Scientist: The surface this minibinder covers is a stretch of strands, with neighbouring loops and part of a helix, on a bacterial MoaD/ThiS family protein.

The target sequence is: MTGVKIKVKFFAYFREVFGAREKELVVEKGATLAELFKKIIETPQQEKELLAGGQLKLQVVIMINGSVVPAEALESRRLEDHSVVAIFPMMGGG

The starting binder, 80 residues long, is: SEAEQRRAFDKLLSTVVQLAIDVSFSRDKEKAAELKREAHEKIEELEKMAEGNEDMREEIEDHKRILAEVERNNAELLAQ

Folding the sequences together gives this model.
């Protein structure tokens, strides 16, 4: 089994959307952030909360190990073993 | 009411998230220190709001862990 262990933490309303504060899962070595999202998204509602037209919604912030990951890196950012992926909604100014 | 307190709590948590994001992008040592201080002040406010509420305390701990990671990365960046 050649996989990497990832911990996904859900914050704010994403806890209700995904029904958990965190999930721990194994993905293939070299998997991208986009591939991780395909594994954690189980319903159309979950997809709609994270993605619009296959791209990360502007209101969604992703951090990997405390560093913000830009939306354009979704398909290219590879995950390392024991990474923590935190998912937040960004609250606008109004 | 409990709903009003929950909304105030969630709003303050969102402020901590925004401050953490701002720290992660900061390249000015003094500005980063101000942002970190603000984040810690908001955490103190959250802890007061969460007295007697274990669920809220756990939420705060999750945010504190993320903030600590952000601060560590920022300190390494600024030390280069």
């Amino acid at each position: 089994m050649t996989g990497v262990k990832i911990k996904v933490k859900f914050f704010a309303y994403f806890r209700e959307v995904f029904g958990a504060r965190e999930k721990e899962l194994v993905v293939e070595k070299g998997a991208t952030l986009a591939e991780l999202f395909k594994k954690i998204i189980e319903t159309p509602q979950q997809e709609k909360e994270l993605l619009a037209g296959g791209q990360l919604k502007l209101q969604v912030v992703i951090m990997i190990n405390g560093s913000v990951v830009p939306a354009e890196a979704l398909e290219s950012r590879r995950l390392e073993d024991h990474s923590v992926v935190a998912i937040f909604p960004m609250m606008g100014g109004g | 009411s409990e709903a009003e307190q929950r909304r105030a709590f969630d709003k303050l948590l969102s402020t901590v998230v925004q401050l953490a994001i701002d720290v992660s992008f900061s390249r000015d040592k003094e500005k980063a220190a101000e942002l970190k201080r603000e984040a810690h002040e908001k955490i103190e406010e959250l802890e007061k709001m969460a007295e007697g509420n274990e669920d809220m305390r756990e939420e705060i701990e999750d945010h504190k862990r993320i903030l600590a990671e952000v601060e560590r990365n920022n300190a390494e960046l600024l030390a280069q």

How are its variants compared?

Colleague: Effects on binding are judged by a computer model's assessment of the interface, so structures and outcomes alike are calculated, not measured. The binder lays helices 1 and 3 against the target. Each round makes one substitution in the parent sequence, meaning the best design so far, and only an improvement is carried forward.

Scientist: What does Glu58→Asp do in helix 3?

Colleague: Predicted binding is essentially unchanged, so Glu58 stays. Both side chains form a salt bridge with the target's Arg21, which suggests that this charge pair can tolerate a shorter reach.

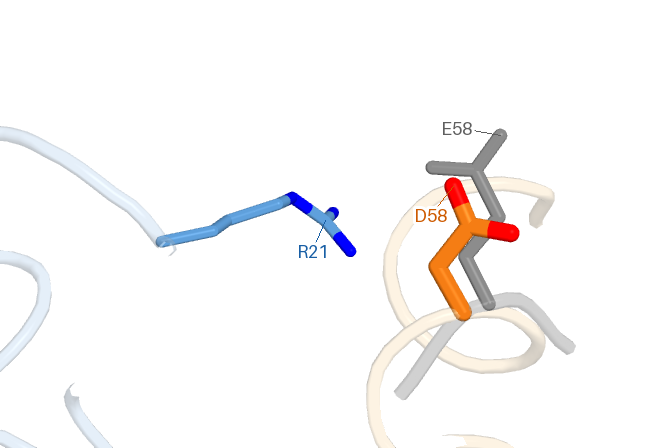
Glu58→Asp is shown beside target Arg21, with the old side chain gray, the new one orange and target residues blue. Throughout, dashed lines are the polar contacts of just the one model drawn; the text counts only contacts that most of the models share.

Scientist: And Glu69→Met, farther along that helix?

Colleague: The modelled interface improves, and Met69 enters the parent sequence. The glutamate rests against the target's Asn65 and hydrogen-bonds to the backbone of its Gly66. Methionine gives up that bond, but keeps the Asn65 contact and also reaches target Val84. A flexible, nonpolar chain against valine is probably worth more here than the polar interaction.

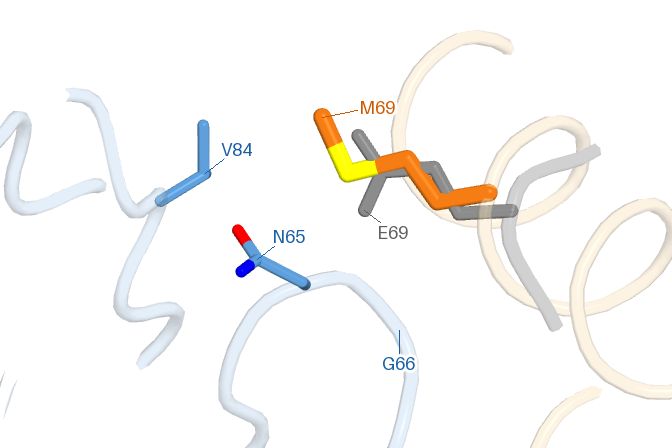
Glu69→Met is shown with target Asn65, Gly66 and Val84.

Scientist: How does Met69→Phe compare?

Colleague: It is a far poorer predicted binder, so methionine is kept. The calculation finds no reliable placement for this variant, leaving no new contacts to inspect. A rigid ring may be unable to fit where methionine bends against the target's Asn65 and Val84.

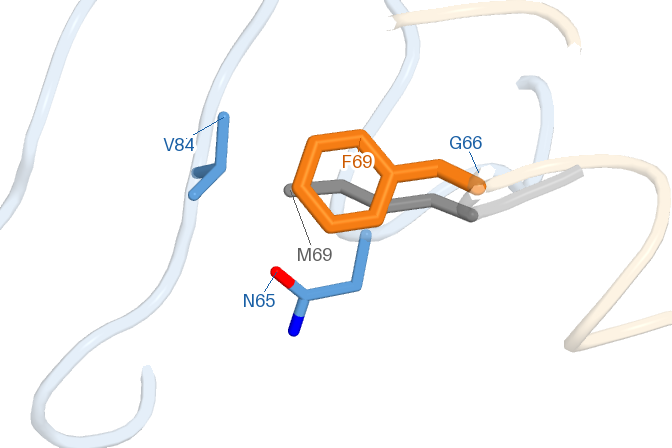
Met69→Phe is shown with target Asn65, Gly66 and Val84.

Scientist: What about Arg6→Ala, in helix 1?

Colleague: The calculation has no real preference, and Arg6 remains. The arginine sits near the target's Arg15, positive beside positive, while alanine makes no lasting contact. That repulsion apparently costs little, perhaps because long, flexible side chains can move apart.

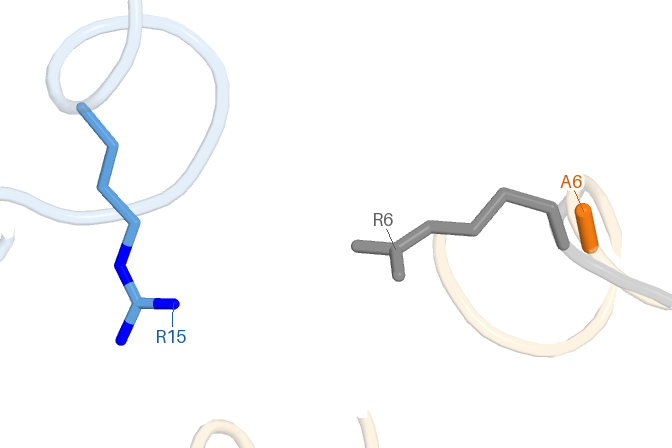
Arg6→Ala appears beside target Arg15.

Scientist: What happens with Phe25→Ile, at the other end of that helix?

Colleague: Predicted binding is about the same, so the parent sequence keeps Phe25. Its ring lies against target Val68, whereas isoleucine has no consistent partner. A salt bridge from binder Asp55 to target Arg21 also disappears. Neither interaction seems essential in this setting.

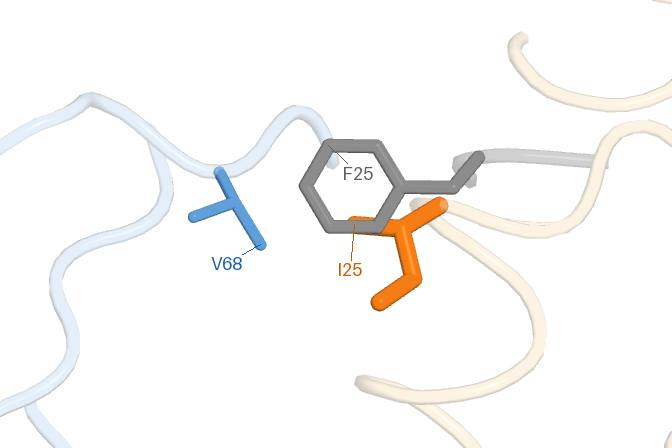
Phe25→Ile appears beside target Val68.

Scientist: Back in helix 3, how does Asp62→Tyr fare?

Colleague: It is strongly disfavored by the calculation and is dropped. The aspartate forms a salt bridge with the target's Lys9, although it also lies near the negative target Glu22. The tyrosine variant cannot be placed with confidence, so I can only infer that losing the charge, adding a bulky ring, or both upset the fit.

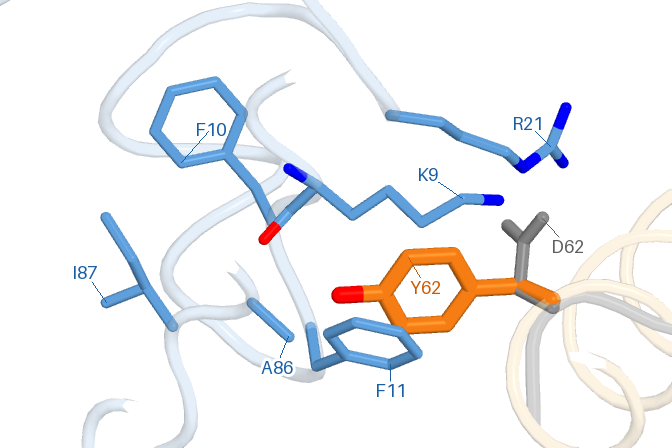
Asp62→Tyr is laid onto the earlier design's pose, among target Lys9, Phe10, Phe11, Arg21, Ala86 and Ile87.

Scientist: And Arg65→Glu, a helical turn away?

Colleague: That variant is a better predicted binder and becomes the parent sequence. The binder's Arg65 holds a positive charge close to the target's Lys9, and glutamate forms a salt bridge with that same lysine. Turning repulsion into attraction is the likely source of the gain.

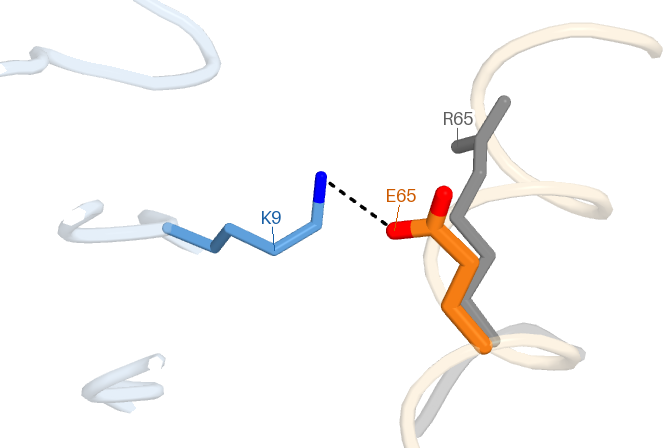
Arg65→Glu is drawn with target Lys9.

Scientist: What does the round with Val70→Ala show?

Colleague: Predicted binding is reduced, so Val70 stays. From helix 3, valine nestles against the target's Met63 and Gly66, while alanine only grazes Gly66. Binder Ile21 picks up a contact with target Phe88, but that apparently cannot make up for the lost nonpolar packing.

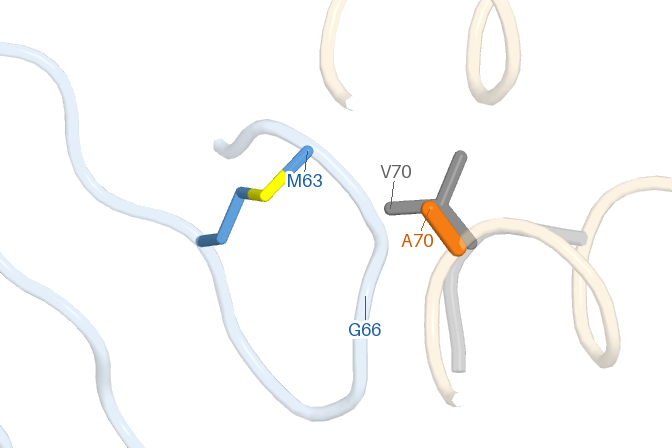
Val70→Ala is drawn with target Met63 and Gly66.

Scientist: How about Ser14→His, in helix 1?

Colleague: The modelled interface holds about level, and serine is retained. In this parent sequence, Ser14 only brushes target Met91, whereas histidine rests against it. The fuller contact with this loop brings no evident benefit, perhaps because partly burying a polar ring has a cost of its own.

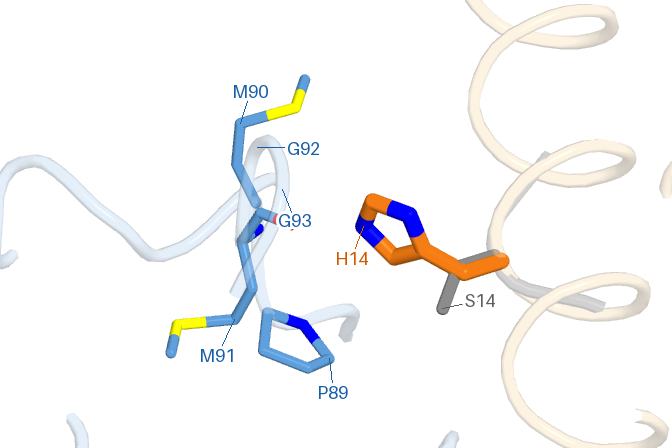
Ser14→His is shown with target Pro89, Met90, Met91, Gly92 and Gly93.

Scientist: What follows from Asp55→Gln, early in helix 3?

Colleague: It is predicted to diminish binding and is not kept. Here neither side chain touches the target consistently, so the contacts don't explain the result. Asp55 does pair with target Arg21 in the starting design, so a longer-range attraction is possible, but that is conjecture.

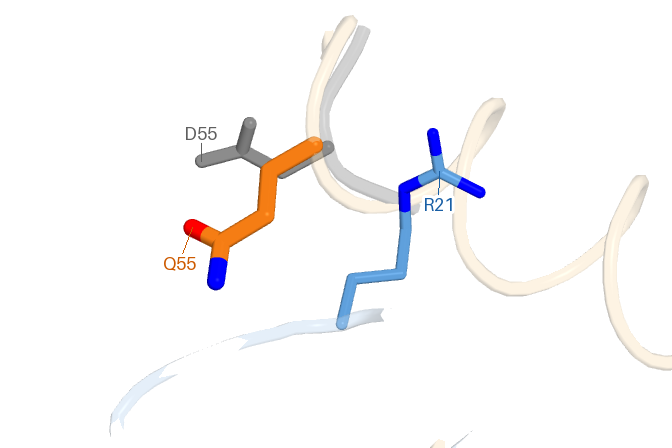
Asp55→Gln is shown with target Arg21.

Scientist: And Ile66→Arg, in the same helix?

Colleague: Predicted binding is greatly reduced, and Ile66 stays. Isoleucine sits on a hydrophobic patch formed by the target's Phe11, Ala86 and Phe88. With arginine, no dependable arrangement of the complex emerges. Burying a long, charged side chain among those nonpolar groups would plausibly be very costly.

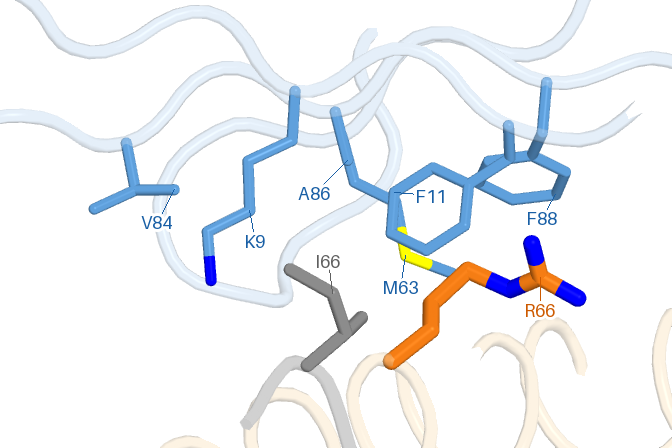
Ile66→Arg appears among target Lys9, Phe11, Met63, Val84, Ala86 and Phe88.

Scientist: What does Asp62→Glu do?

Colleague: The modelled interface deteriorates, so aspartate remains. Both acids lie against target Phe11, but aspartate pairs with the target's Lys9, whereas glutamate pairs with its Arg15 and Arg21. The longer chain redirects the charge, and giving up Lys9 may be what hurts.

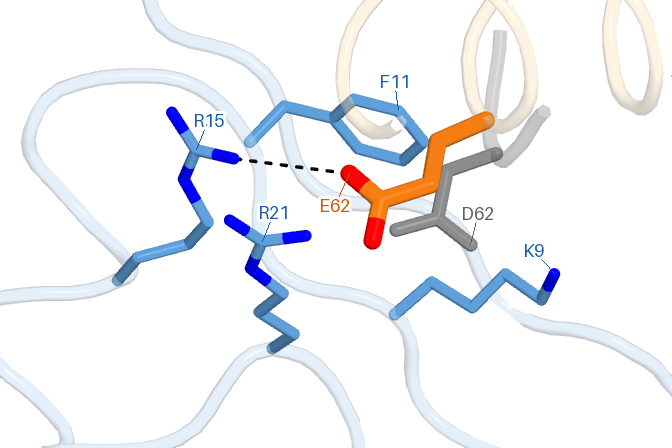
Asp62→Glu appears with target Lys9, Phe11, Arg15 and Arg21.

Scientist: Next door, what about His63→Leu?

Colleague: It is predicted to boost binding greatly, and Leu63 joins the parent sequence. Histidine and leucine both contact target Phe11, but the wholly nonpolar leucine probably suits that ring better. Helix 1 also engages more, with binder Asp10, Leu13 and Ser14 settling against target Ala12, Phe11 and Met91, respectively. This suggests a snugger fit for both helices, even though binder Glu58 loses its salt bridge to target Arg21.

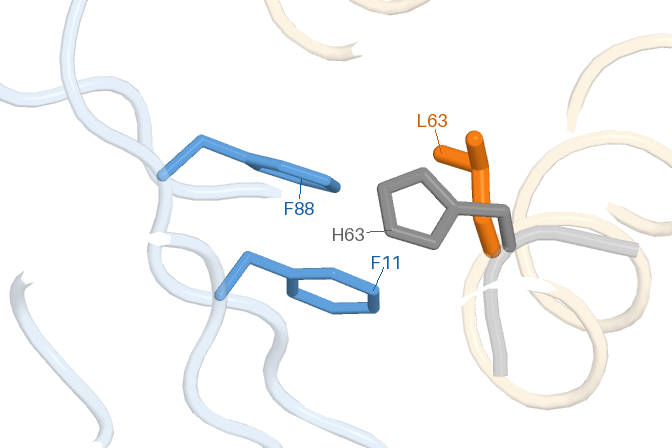
His63→Leu is drawn with target Phe11 and Phe88.

Scientist: How does Glu59→Lys turn out?

Colleague: It is disfavored by the calculation, so Glu59 stays. This helix 3 glutamate lies against the target's Phe11 and Arg15, forms a salt bridge with that arginine and hydrogen-bonds to the backbone of target Ala12. With lysine the binder shifts, and the new side chain merely skims target Gly92 and Gly93.

Binder Leu13 moves from target Phe11 to Gly92, while binder Asp10 and Asp62 lose their packing against target Ala12 and Lys9. In exchange, binder Val17 meets target Met90, and binder Ser24 hydrogen-bonds to the backbone of target Val68. A positive charge facing Arg15 probably drives the rearrangement.

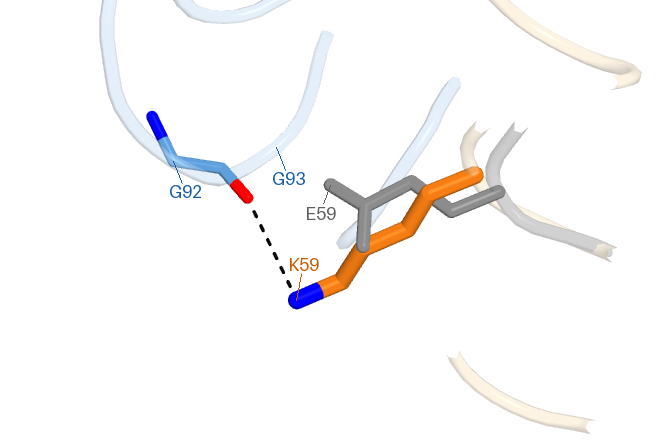
Glu59→Lys is shown with target Gly92 and Gly93, with the old binder laid onto the new pose.

Scientist: And Gln18→Met, in helix 1?

Colleague: Predicted binding is effectively unchanged, and glutamine is retained. It makes only glancing contact with target Met90, and methionine finds no stable partner, so this position seems peripheral.

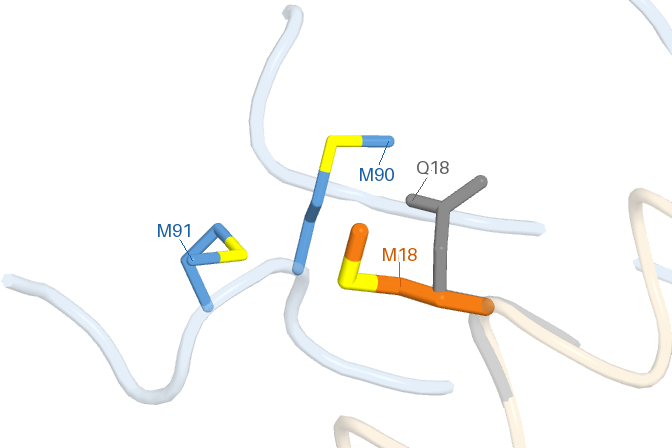
Gln18→Met is shown with target Met90 and Met91.

Scientist: What is the effect of Leu63→Val?

Colleague: The modelled interface deteriorates sharply, so leucine stays. Valine still touches target Phe11, but binder Leu13 and Glu59 come off that ring, and binder Asp10 leaves target Ala12. Binder Glu58 again pairs with target Arg21, while binder Arg6 approaches the like-charged target Arg15. Valine is shorter, branches near the backbone and suits helices less well, so it may fail to support the surrounding packing.

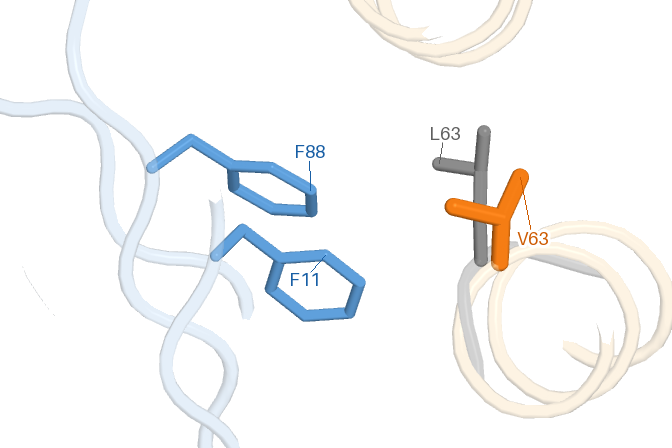
Leu63→Val appears with target Phe11 and Phe88.

Scientist: How does Asp62→Glu fare in the present parent sequence?

Colleague: This time predicted binding is about the same, and Asp62 stays. Both acids lie against the target's Lys9 and Phe11, near its Glu22, and both form the salt bridge to Lys9. Glutamate lacks aspartate's bridges to target Arg15 and Arg21. Elsewhere, binder Glu58 pairs with Arg21, binder Asn73 gains a hydrogen bond to the backbone of target Gly66, and binder Leu63 loses contact with Phe11. Keeping the Lys9 bridge may explain why a substitution that is disfavored alongside His63 is tolerated alongside Leu63.

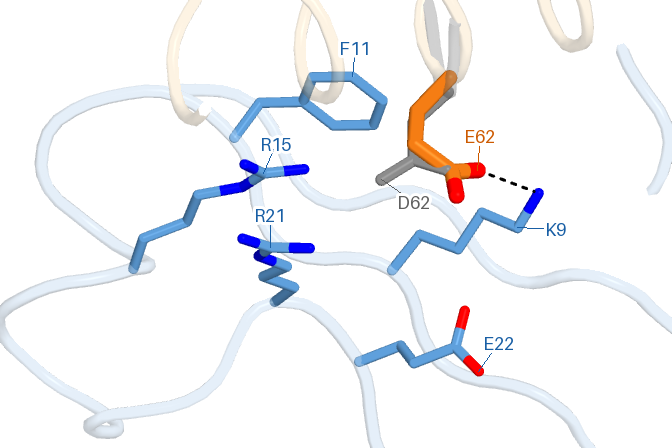
Asp62→Glu is drawn with target Lys9, Phe11, Arg15, Arg21 and Glu22.

Scientist: Which design ranks highest overall?

Colleague: The one carrying His63→Leu/Arg65→Glu/Glu69→Met. It is a far better predicted binder than the start, and its interface is modelled with confidence.

Its sequence is: SEAEQRRAFDKLLSTVVQLAIDVSFSRDKEKAAELKREAHEKIEELEKMAEGNEDMREEIEDLKEILAMVERNNAELLAQ

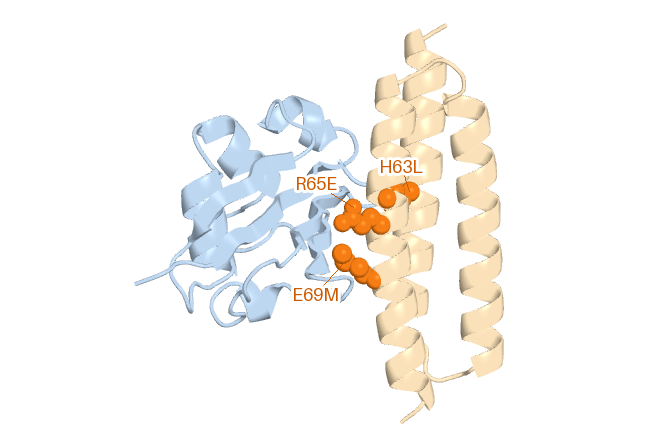
The whole final complex is shown with the target pale blue, the binder pale orange and the side chains of His63→Leu/Arg65→Glu/Glu69→Met as orange spheres.

Scientist: So what does this target want from a binder?

Colleague: The predictions favor a well-fitted nonpolar face on helix 3: Leu63 and Ile66 around the target's Phe11, a flexible Met69 reaching its Val84, and Val70 against its Met63 and Gly66. Beside that face, they favor acidic side chains at binder positions 59, 62 and 65 to meet the target's Arg15 and Lys9. Aspartate is the safer acid at 62, and it is also preferred to glutamine at 55. Helix 1 adds packing through Leu13, Val17 and Ile21, although those positions are not varied here, and the substitutions at binder positions 6, 14, 18, 25 and 58 make little difference.

The calculations argue against tyrosine at binder position 62, phenylalanine at 69, positive charge at 59, 65 or 66, histidine or valine at 63, and alanine at 70. They favor matching the shape of each side chain to its site, as well as its charge or hydrophobicity.